Client: My target is a PqqD family protein from Sphingomonadaceae: MTNKFQRADGVFDAPLYEATVLLSVETSRYHELNDVGARVWALLDVPKSSDELVAILAAEFEVTPEDCRADIDMFLASLRHRKLIREL
The starting binder is this nanobody: QVQLQESGGGLVQSGGSLRLSCAASRNALRYLTIGWYRQAPGNQRELVASITRGGGTNYVDSVKGRFTISRDIAENTVYLQMNSLNPEDTAVYYCKGILRLLVRTLDYWGKGTQVTVSS

Predicted complex (target, then binder):
């Protein structure tokens, strides 16, 4: 089973110094991402699974996939709860 | 995995200078906050100086004005310039790297380098 994630409709992003701020039109709420979170958001311009995100981030930050998998899964769950992404 | 290796320790007379290096594996330095710590015999390991990913520096009062932390991203190395050394600076000096991911922080330690200041 390959669950992919994509950005939800009506979510806009803007830079804020080293971070990114997301605005959801649906919820009228703001959400700030740190630089790693902004990188994940950028990668979701095309739908991706958590496995794909783990592989990319582990290579970029020179960490093992095991070190970052739970971190990424928790982050994706948080974004889904805030209706900033959806699971396909 | 990130690895850190210290070098540049040794024996120096009071009033002398040393420059410590902390080399990070691959290209990891650009994502790390680096701190220098020291541990004298019988004491706890204590922070001496740090440099953030953005280049901000911090020093404990006992070394302010004498020590300077700097980094070279291209060489993937952080330096600690230690001037006006005194015997109370004698310790093993450790490099610590801190990587902040999405919700977790990962810590990496070097093996340490001995600095001995004789009177």
């Amino acid at each position: 089973m390959t669950n992919k994630f994509q950005r939800a409709d009506g979510v806009f992003d803007a830079p804020l110094y080293e971070a990114t701020v997301l605005l959801s039109v649906e919820t009228s709420r703001y959400h700030e991402l740190n630089d790693v979170g902004a990188r994940v958001w950028a990668l979701l311009d095309v739908p991706k699974s958590s496995d794909e995100l783990v592989a990319i981030l582990a290579a970029e930050f020179e960490v093992t996939p095991e070190d970052c998998r739970a971190d990424i899964d928790m982050f994706l769950a948080s974004l889904r709860h805030r209706k900033l992404i959806r699971e396909l | 995995q990130v690895q850190l290796q210290e070098s540049g320790g040794g024996l120096v007379q009071s009033g002398g200078s040393l420059r410590l290096s902390c080399a990070a594996s691959r290209n990891a330095l650009r994502y790390l906050t680096i701190g220098w710590y020291r541990q004298a015999p019988g004491n706890q390991r204590e922070l001496v100086a740090s440099i953030t990913r953005g280049g901000g520096t911090n020093y404990v009062d006992s070394v302010k004005g004498r020590f300077t932390i700097s980094r070279d991203i291209a060489e993937n190395t952080v330096y600690l310039q230690m001037n006006s050394l005194n015997p109370e600076d004698t310790a093993v000096y450790y490099c610590k790297g801190i990587l902040r991911l999405l919700v977790r922080t990962l810590d990496y330690w070097g093996k340490g380098t001995q600095v001995t200041v004789s009177s």
How does it sit?

Consultant: Structures and outcomes here are all computed, by comparing predicted interfaces, rather than measured. Numbering runs sequentially along each chain, not by an antibody scheme. The binder's CDR3 lies against the target's helices, with Leu102 in a largely hydrophobic pocket and the backbone of residues 102 to 104 hydrogen-bonding to target Asp71. CDR1 meets target Phe61 and Glu62, while CDR2 forms a salt bridge with target Asp35.

Client: Binder Leu102 touches target Val36, Val40, Asp71, Ile72 and Phe75. Is the L102K mutant predicted to bind more tightly?

Consultant: No; predicted binding is far weaker, and no reliable pose emerges. Burying lysine's charge among those hydrophobic side chains is probably costly.

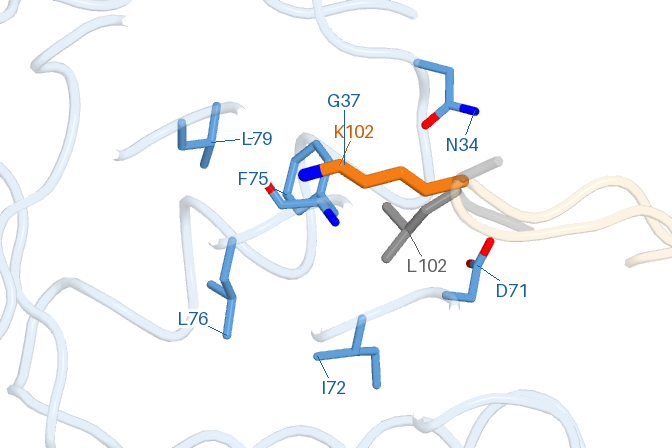
L102K overlaid on the earlier pose near target Asp71, Ile72 and Phe75, with the old side chain gray, the new orange and target residues blue. The close-ups each come from a single predicted structure, whose polar contacts are dashed; only those that persist from model to model count as bonds in the text.

Client: Does L102V, in that same pocket, enhance modelled binding?

Consultant: No, it sharply reduces it, leaving the placement uncertain. Valine is hydrophobic but shorter and branched nearer the backbone, so shape seems to matter too.

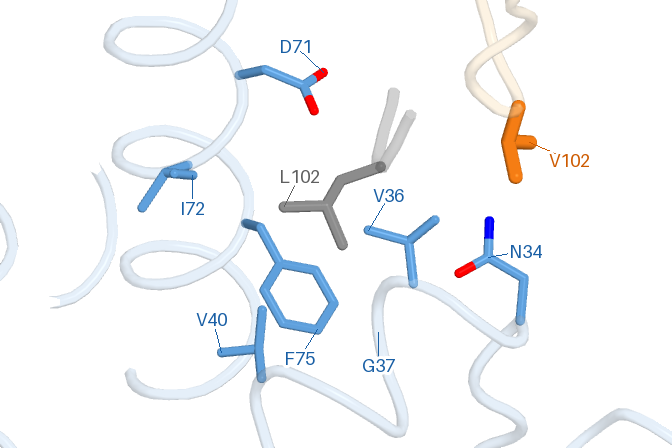
L102V overlaid on the earlier pose near target Val36, Val40 and Phe75.

Client: Binder Tyr31 rests against target Phe61. What does Y31T do to predicted affinity?

Consultant: Nothing meaningful; it holds steady. Threonine still touches Phe61, suggesting that the ring is dispensable. The starting sequence remains the best design so far.

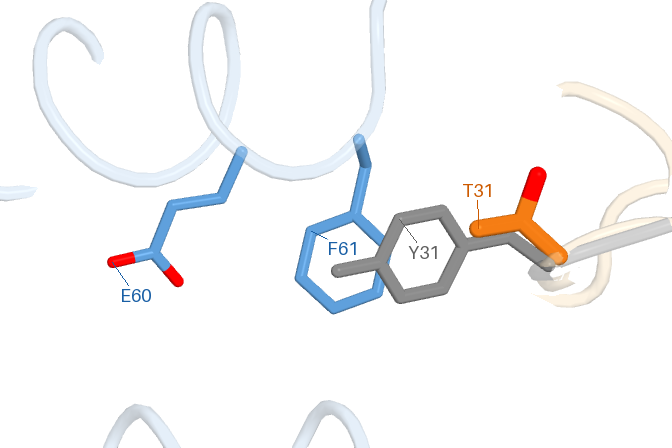
Y31T beside target Glu60 and Phe61.

Client: Binder Arg53 pairs with target Asp35, and Arg104 hydrogen-bonds to target Asp67 and Asp71. With R53K and R104L, is tighter binding expected?

Consultant: No; predicted binding is weaker, with no dependable pose. Lysine keeps its position's charge, whereas leucine removes one beside acidic residues. That makes R104L the likelier cause, though neither is isolated.

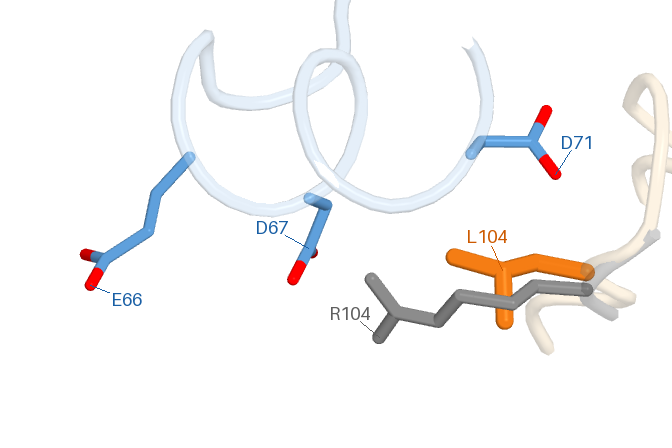
R104L near target Glu66, Asp67 and Asp71.

Client: Y31N, R53K and R104P replace the binder residues facing target Phe61, Asp35 and Asp71, respectively. Do they enhance computed binding?

Consultant: No, they greatly reduce it, and the pose is unresolved. Proline has neither arginine's charge nor a backbone NH to offer Asp71, but the other replacements could contribute.

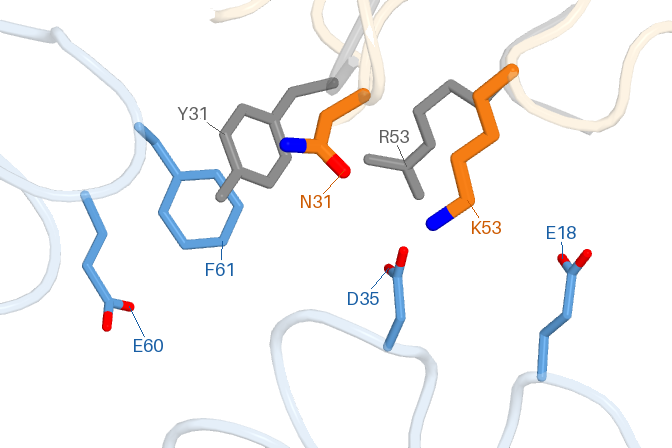
Y31N and R53K overlaid on the earlier pose near target Asp35 and Phe61.

Client: Y31H changes the ring against target Phe61, and L102I changes the pocket leucine. What happens to predicted affinity?

Consultant: It falls steeply, without a trustworthy pose. Isoleucine branches near the backbone like valine and may fit poorly, although histidine's share is unknown.

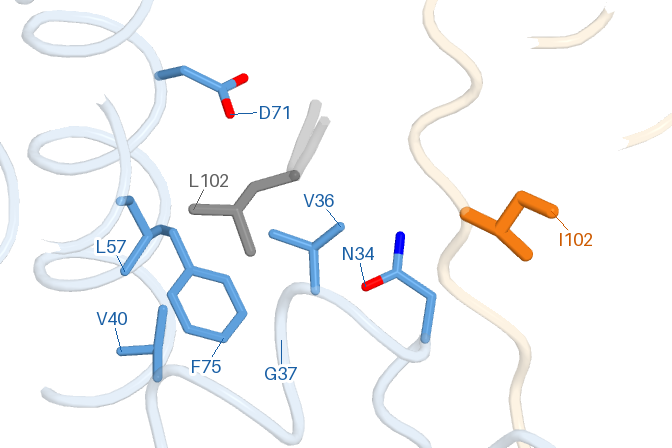
L102I overlaid on the earlier pose near target Val36, Val40 and Phe75.

Client: At those same positions, is Y31N with L102Q predicted to bind more tightly?

Consultant: No; modelled binding is much weaker, and the binder has no clear placement. Glutamine's polar amide plausibly suits the oily pocket badly. This mutant cannot judge Y31N separately.

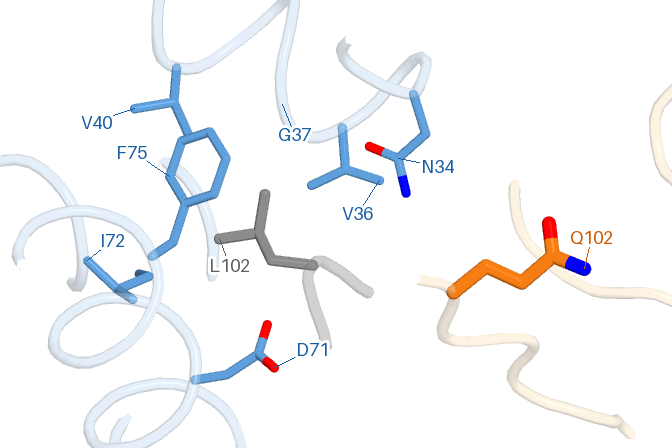
L102Q overlaid on the earlier pose near target Val36, Ile72 and Phe75.

Client: Binder Arg26 touches target Glu62, Gly54 grazes target Glu18, and Val103 contacts target Asp71 and Met74. Do R26Y, G54F and V103P together enhance predicted binding?

Consultant: No, they reduce it severely, and no convincing pose appears. Proline would remove the backbone NH available to Asp71, but the added rings or lost charge could also be responsible.

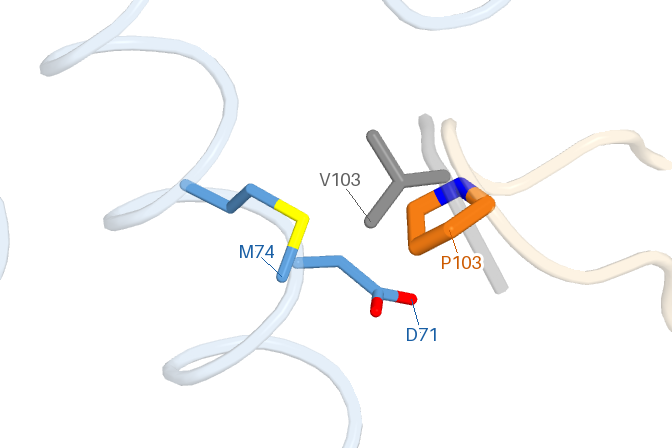
V103P near target Asp71 and Met74.

Client: Binder Leu101 contacts target Asn34 and Cys68, Tyr31 meets Phe61, and Arg104 meets Asp67 and Asp71. What do Y31K, L101D and R104G do to computed affinity?

Consultant: They lower it greatly, leaving the pose undetermined. CDR3 gains a negative charge and loses a positive one beside an acidic helix, which may be unfavorable. No single replacement can be blamed.

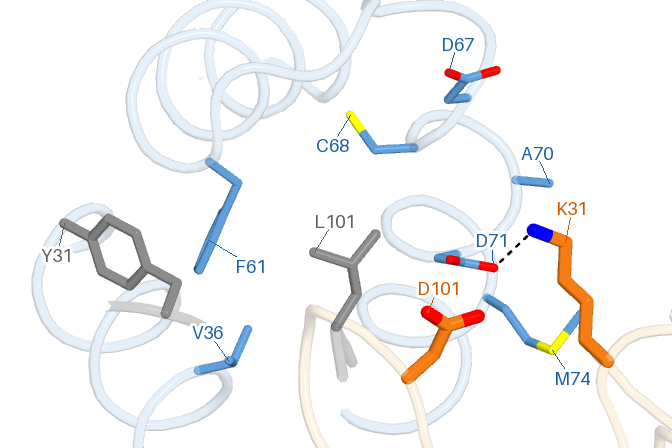
L101D and Y31K near target Val36, Phe61, Cys68 and Asp71.

Client: Binder Leu106 lies against target Asp67, and Arg53 pairs with target Asp35. Is R53K with L106F expected to bind more tightly?

Consultant: Yes, predicted binding is tighter, making this the best design so far. Lys53 keeps the salt bridge and Phe106 still meets Asp67. Binder Leu101, Val103 and Arg104 gain contact with target Val36, Phe75 and Met74, respectively, although Val103 loses its packing against Asp71. CDR3 may settle better, but neither replacement earns the credit alone.

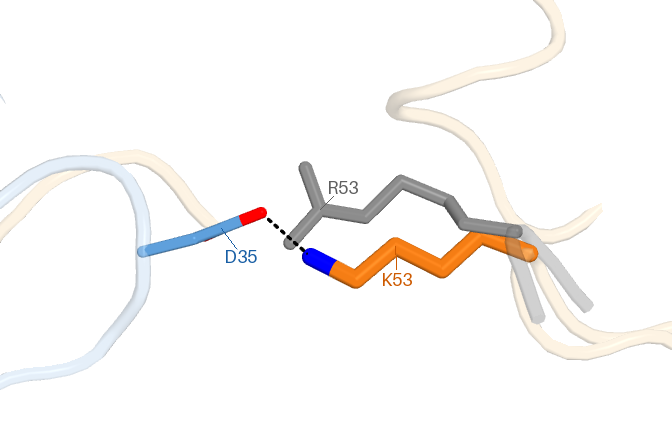
R53K beside target Asp35.

Client: Keeping both, does Y31N enhance modelled binding at the spot where tyrosine touches target Phe61?

Consultant: Yes, it enhances it and joins the best design so far. Asparagine touches Phe61 just as tyrosine and threonine do, so the contacts don't explain the gain. The earlier losses involving Y31N probably arose from the accompanying replacements.

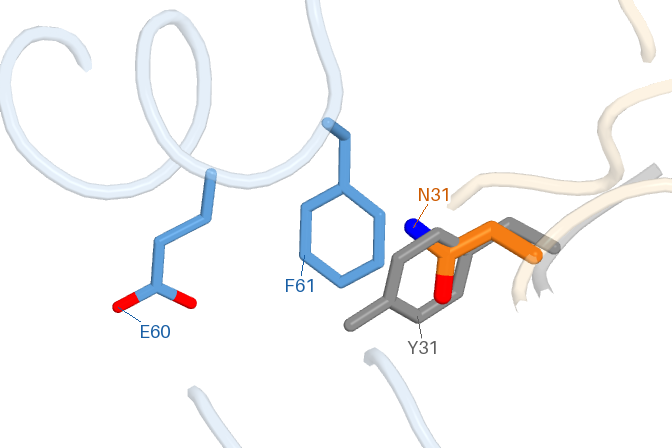
Y31N beside target Glu60 and Phe61.

Client: Binder Leu102 still fills the pocket, and Phe106 touches target Asp67. What do L102Y and F106E do to predicted affinity?

Consultant: They lower it drastically, with no credible pose. Tyrosine may be too bulky for the pocket, and glutamate may repel Asp67; the effects cannot be separated.

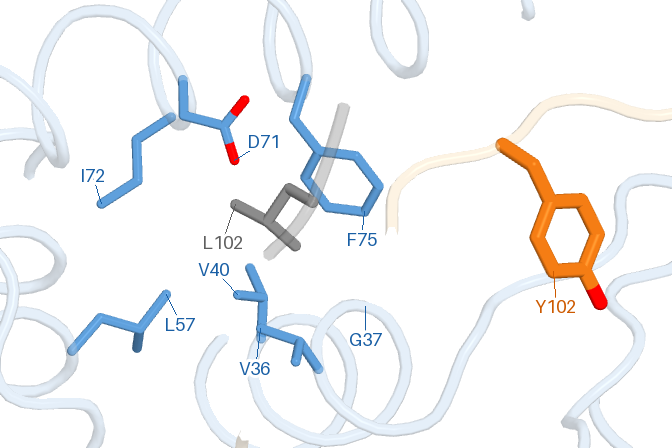
L102Y overlaid on the earlier pose near target Val40, Leu57 and Phe75.

Client: Binder Thr33 and Gly54 now lack stable target contacts. Leu101 touches target Val36, Phe61 and Asp71, with a backbone hydrogen bond to Asn34. Do T33D, G54N and L101F give tighter predicted binding?

Consultant: Yes, modelled binding is tighter, and all three enter the best design so far. Phe101 keeps those contacts and adds target Leu57, Val63 and Cys68. Binder Asn54 hydrogen-bonds to target Glu18, while Asp33 makes no lasting contact. Elsewhere, binder Phe106 reaches target Val63, and Leu102 loses its backbone bond to Asp71. Fuller hydrophobic packing and the new hydrogen bond could both help, but neither is isolated.

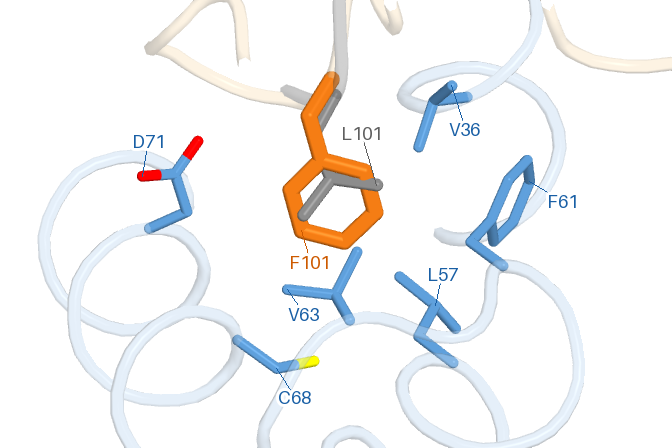
L101F among target Val36, Leu57, Phe61, Val63, Cys68 and Asp71.

Client: Binder Asn31 touches target Phe61, and Leu102's pocket now includes target Leu57. Do N31F and L102D enhance computed binding?

Consultant: No, they reduce it heavily, and the pose becomes unreliable. Burying aspartate near target Asp71 is the likelier problem, since position 31 accommodates an aromatic ring in the starting design.

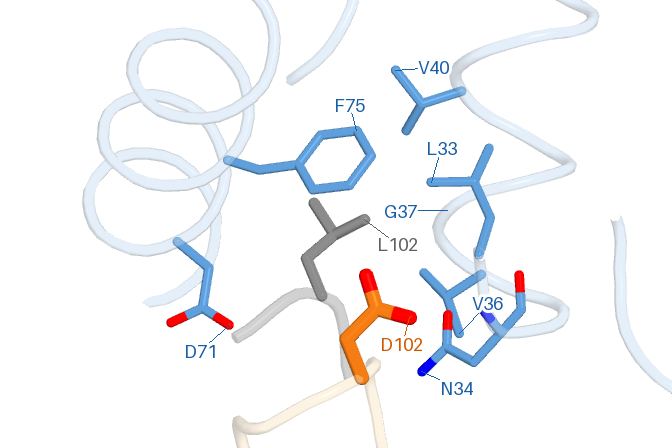
L102D overlaid on the earlier pose near target Val36, Asp71 and Phe75.

Client: Binder Leu99 also rests on target Phe61. What does L99Y do to predicted affinity?

Consultant: It lowers it substantially. Tyrosine contacts target Glu62 and Val63 instead. Binder Asn31 loses Phe61 too, and framework Val2 and Ser25 lose their hydrogen bonds to Glu62. The larger ring seems to disrupt its neighbors' hold on this part of the target.

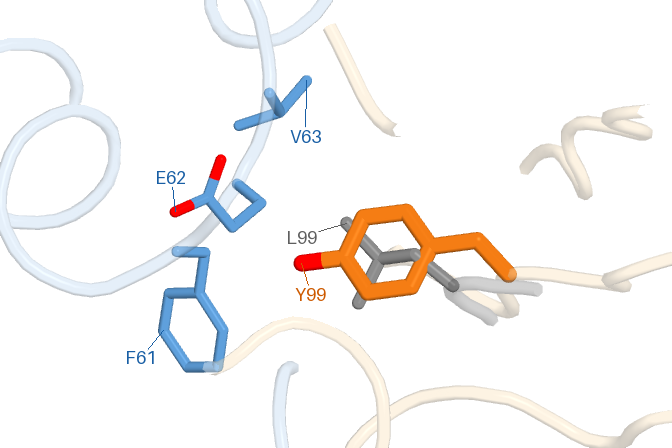
L99Y near target Phe61, Glu62 and Val63.

Client: With binder Leu102 in the pocket and Phe106 against target Val63 and Asp67, are L102E and F106D expected to tighten binding?

Consultant: No; predicted binding is far weaker, and the pose shifts. Glu102 sits outside the pocket, hydrogen-bonding to target Asn34, while binder Phe101 moves onto target Val40 and Ile72. Asp106 pairs with target Arg29, and the bond from binder Asn54 to target Glu18 disappears. The loop apparently rearranges to avoid burying charge, though either replacement could drive the loss.

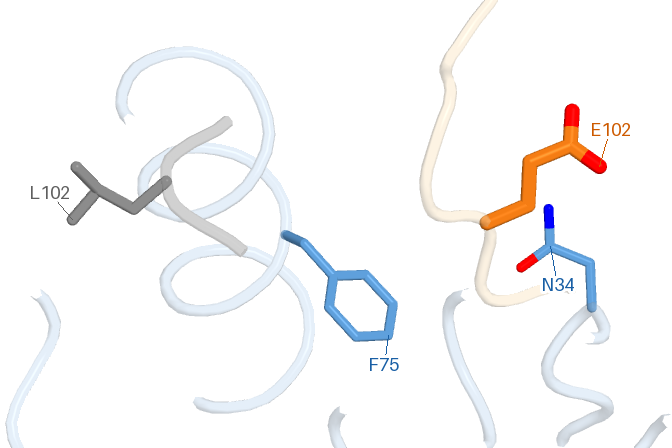
L102E near target Asn34 and Phe75, with the old binder overlaid on the new pose.

Client: Which design is best overall?

Consultant: The one carrying Y31N, T33D, R53K, G54N, L101F and L106F. It has a confidently modelled interface and is predicted to bind far better than the start: QVQLQESGGGLVQSGGSLRLSCAASRNALRNLDIGWYRQAPGNQRELVASITKNGGTNYVDSVKGRFTISRDIAENTVYLQMNSLNPEDTAVYYCKGILRFLVRTFDYWGKGTQVTVSS

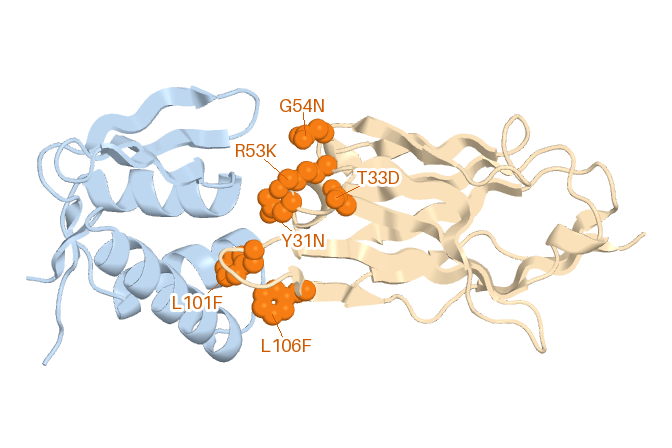
The final complex, with the target pale blue, the binder pale orange and side chains differing from the start as orange spheres.

Client: What does this target want from a binder?

Consultant: The predictions favor a hydrophobic CDR3 with polar contacts around it. Binder Leu102 appears central, filling the pocket formed by target Val36, Val40, Leu57, Ile72 and Phe75. Every mutant replacing it fares far worse, although only lysine and valine appear alone. Beside it, the favored design has phenylalanines at 101 and 106 for packing, Val103 against target Met74 and Phe75, and Arg104 forming salt bridges with target Asp67 and Asp71.

Around the edge, the predictions favor binder Leu99 and Asn31 against target Phe61, a positive residue at 53 for target Asp35, and intact framework hydrogen bonds to target Glu62. Asparagine at 54, bonding to target Glu18, may help too.

They argue against replacing Leu102 or putting tyrosine at 99. Less certainly, because these come only in combinations, they disfavor removing Arg104, proline at 103 or 104, and acidic residues at 101 or 106.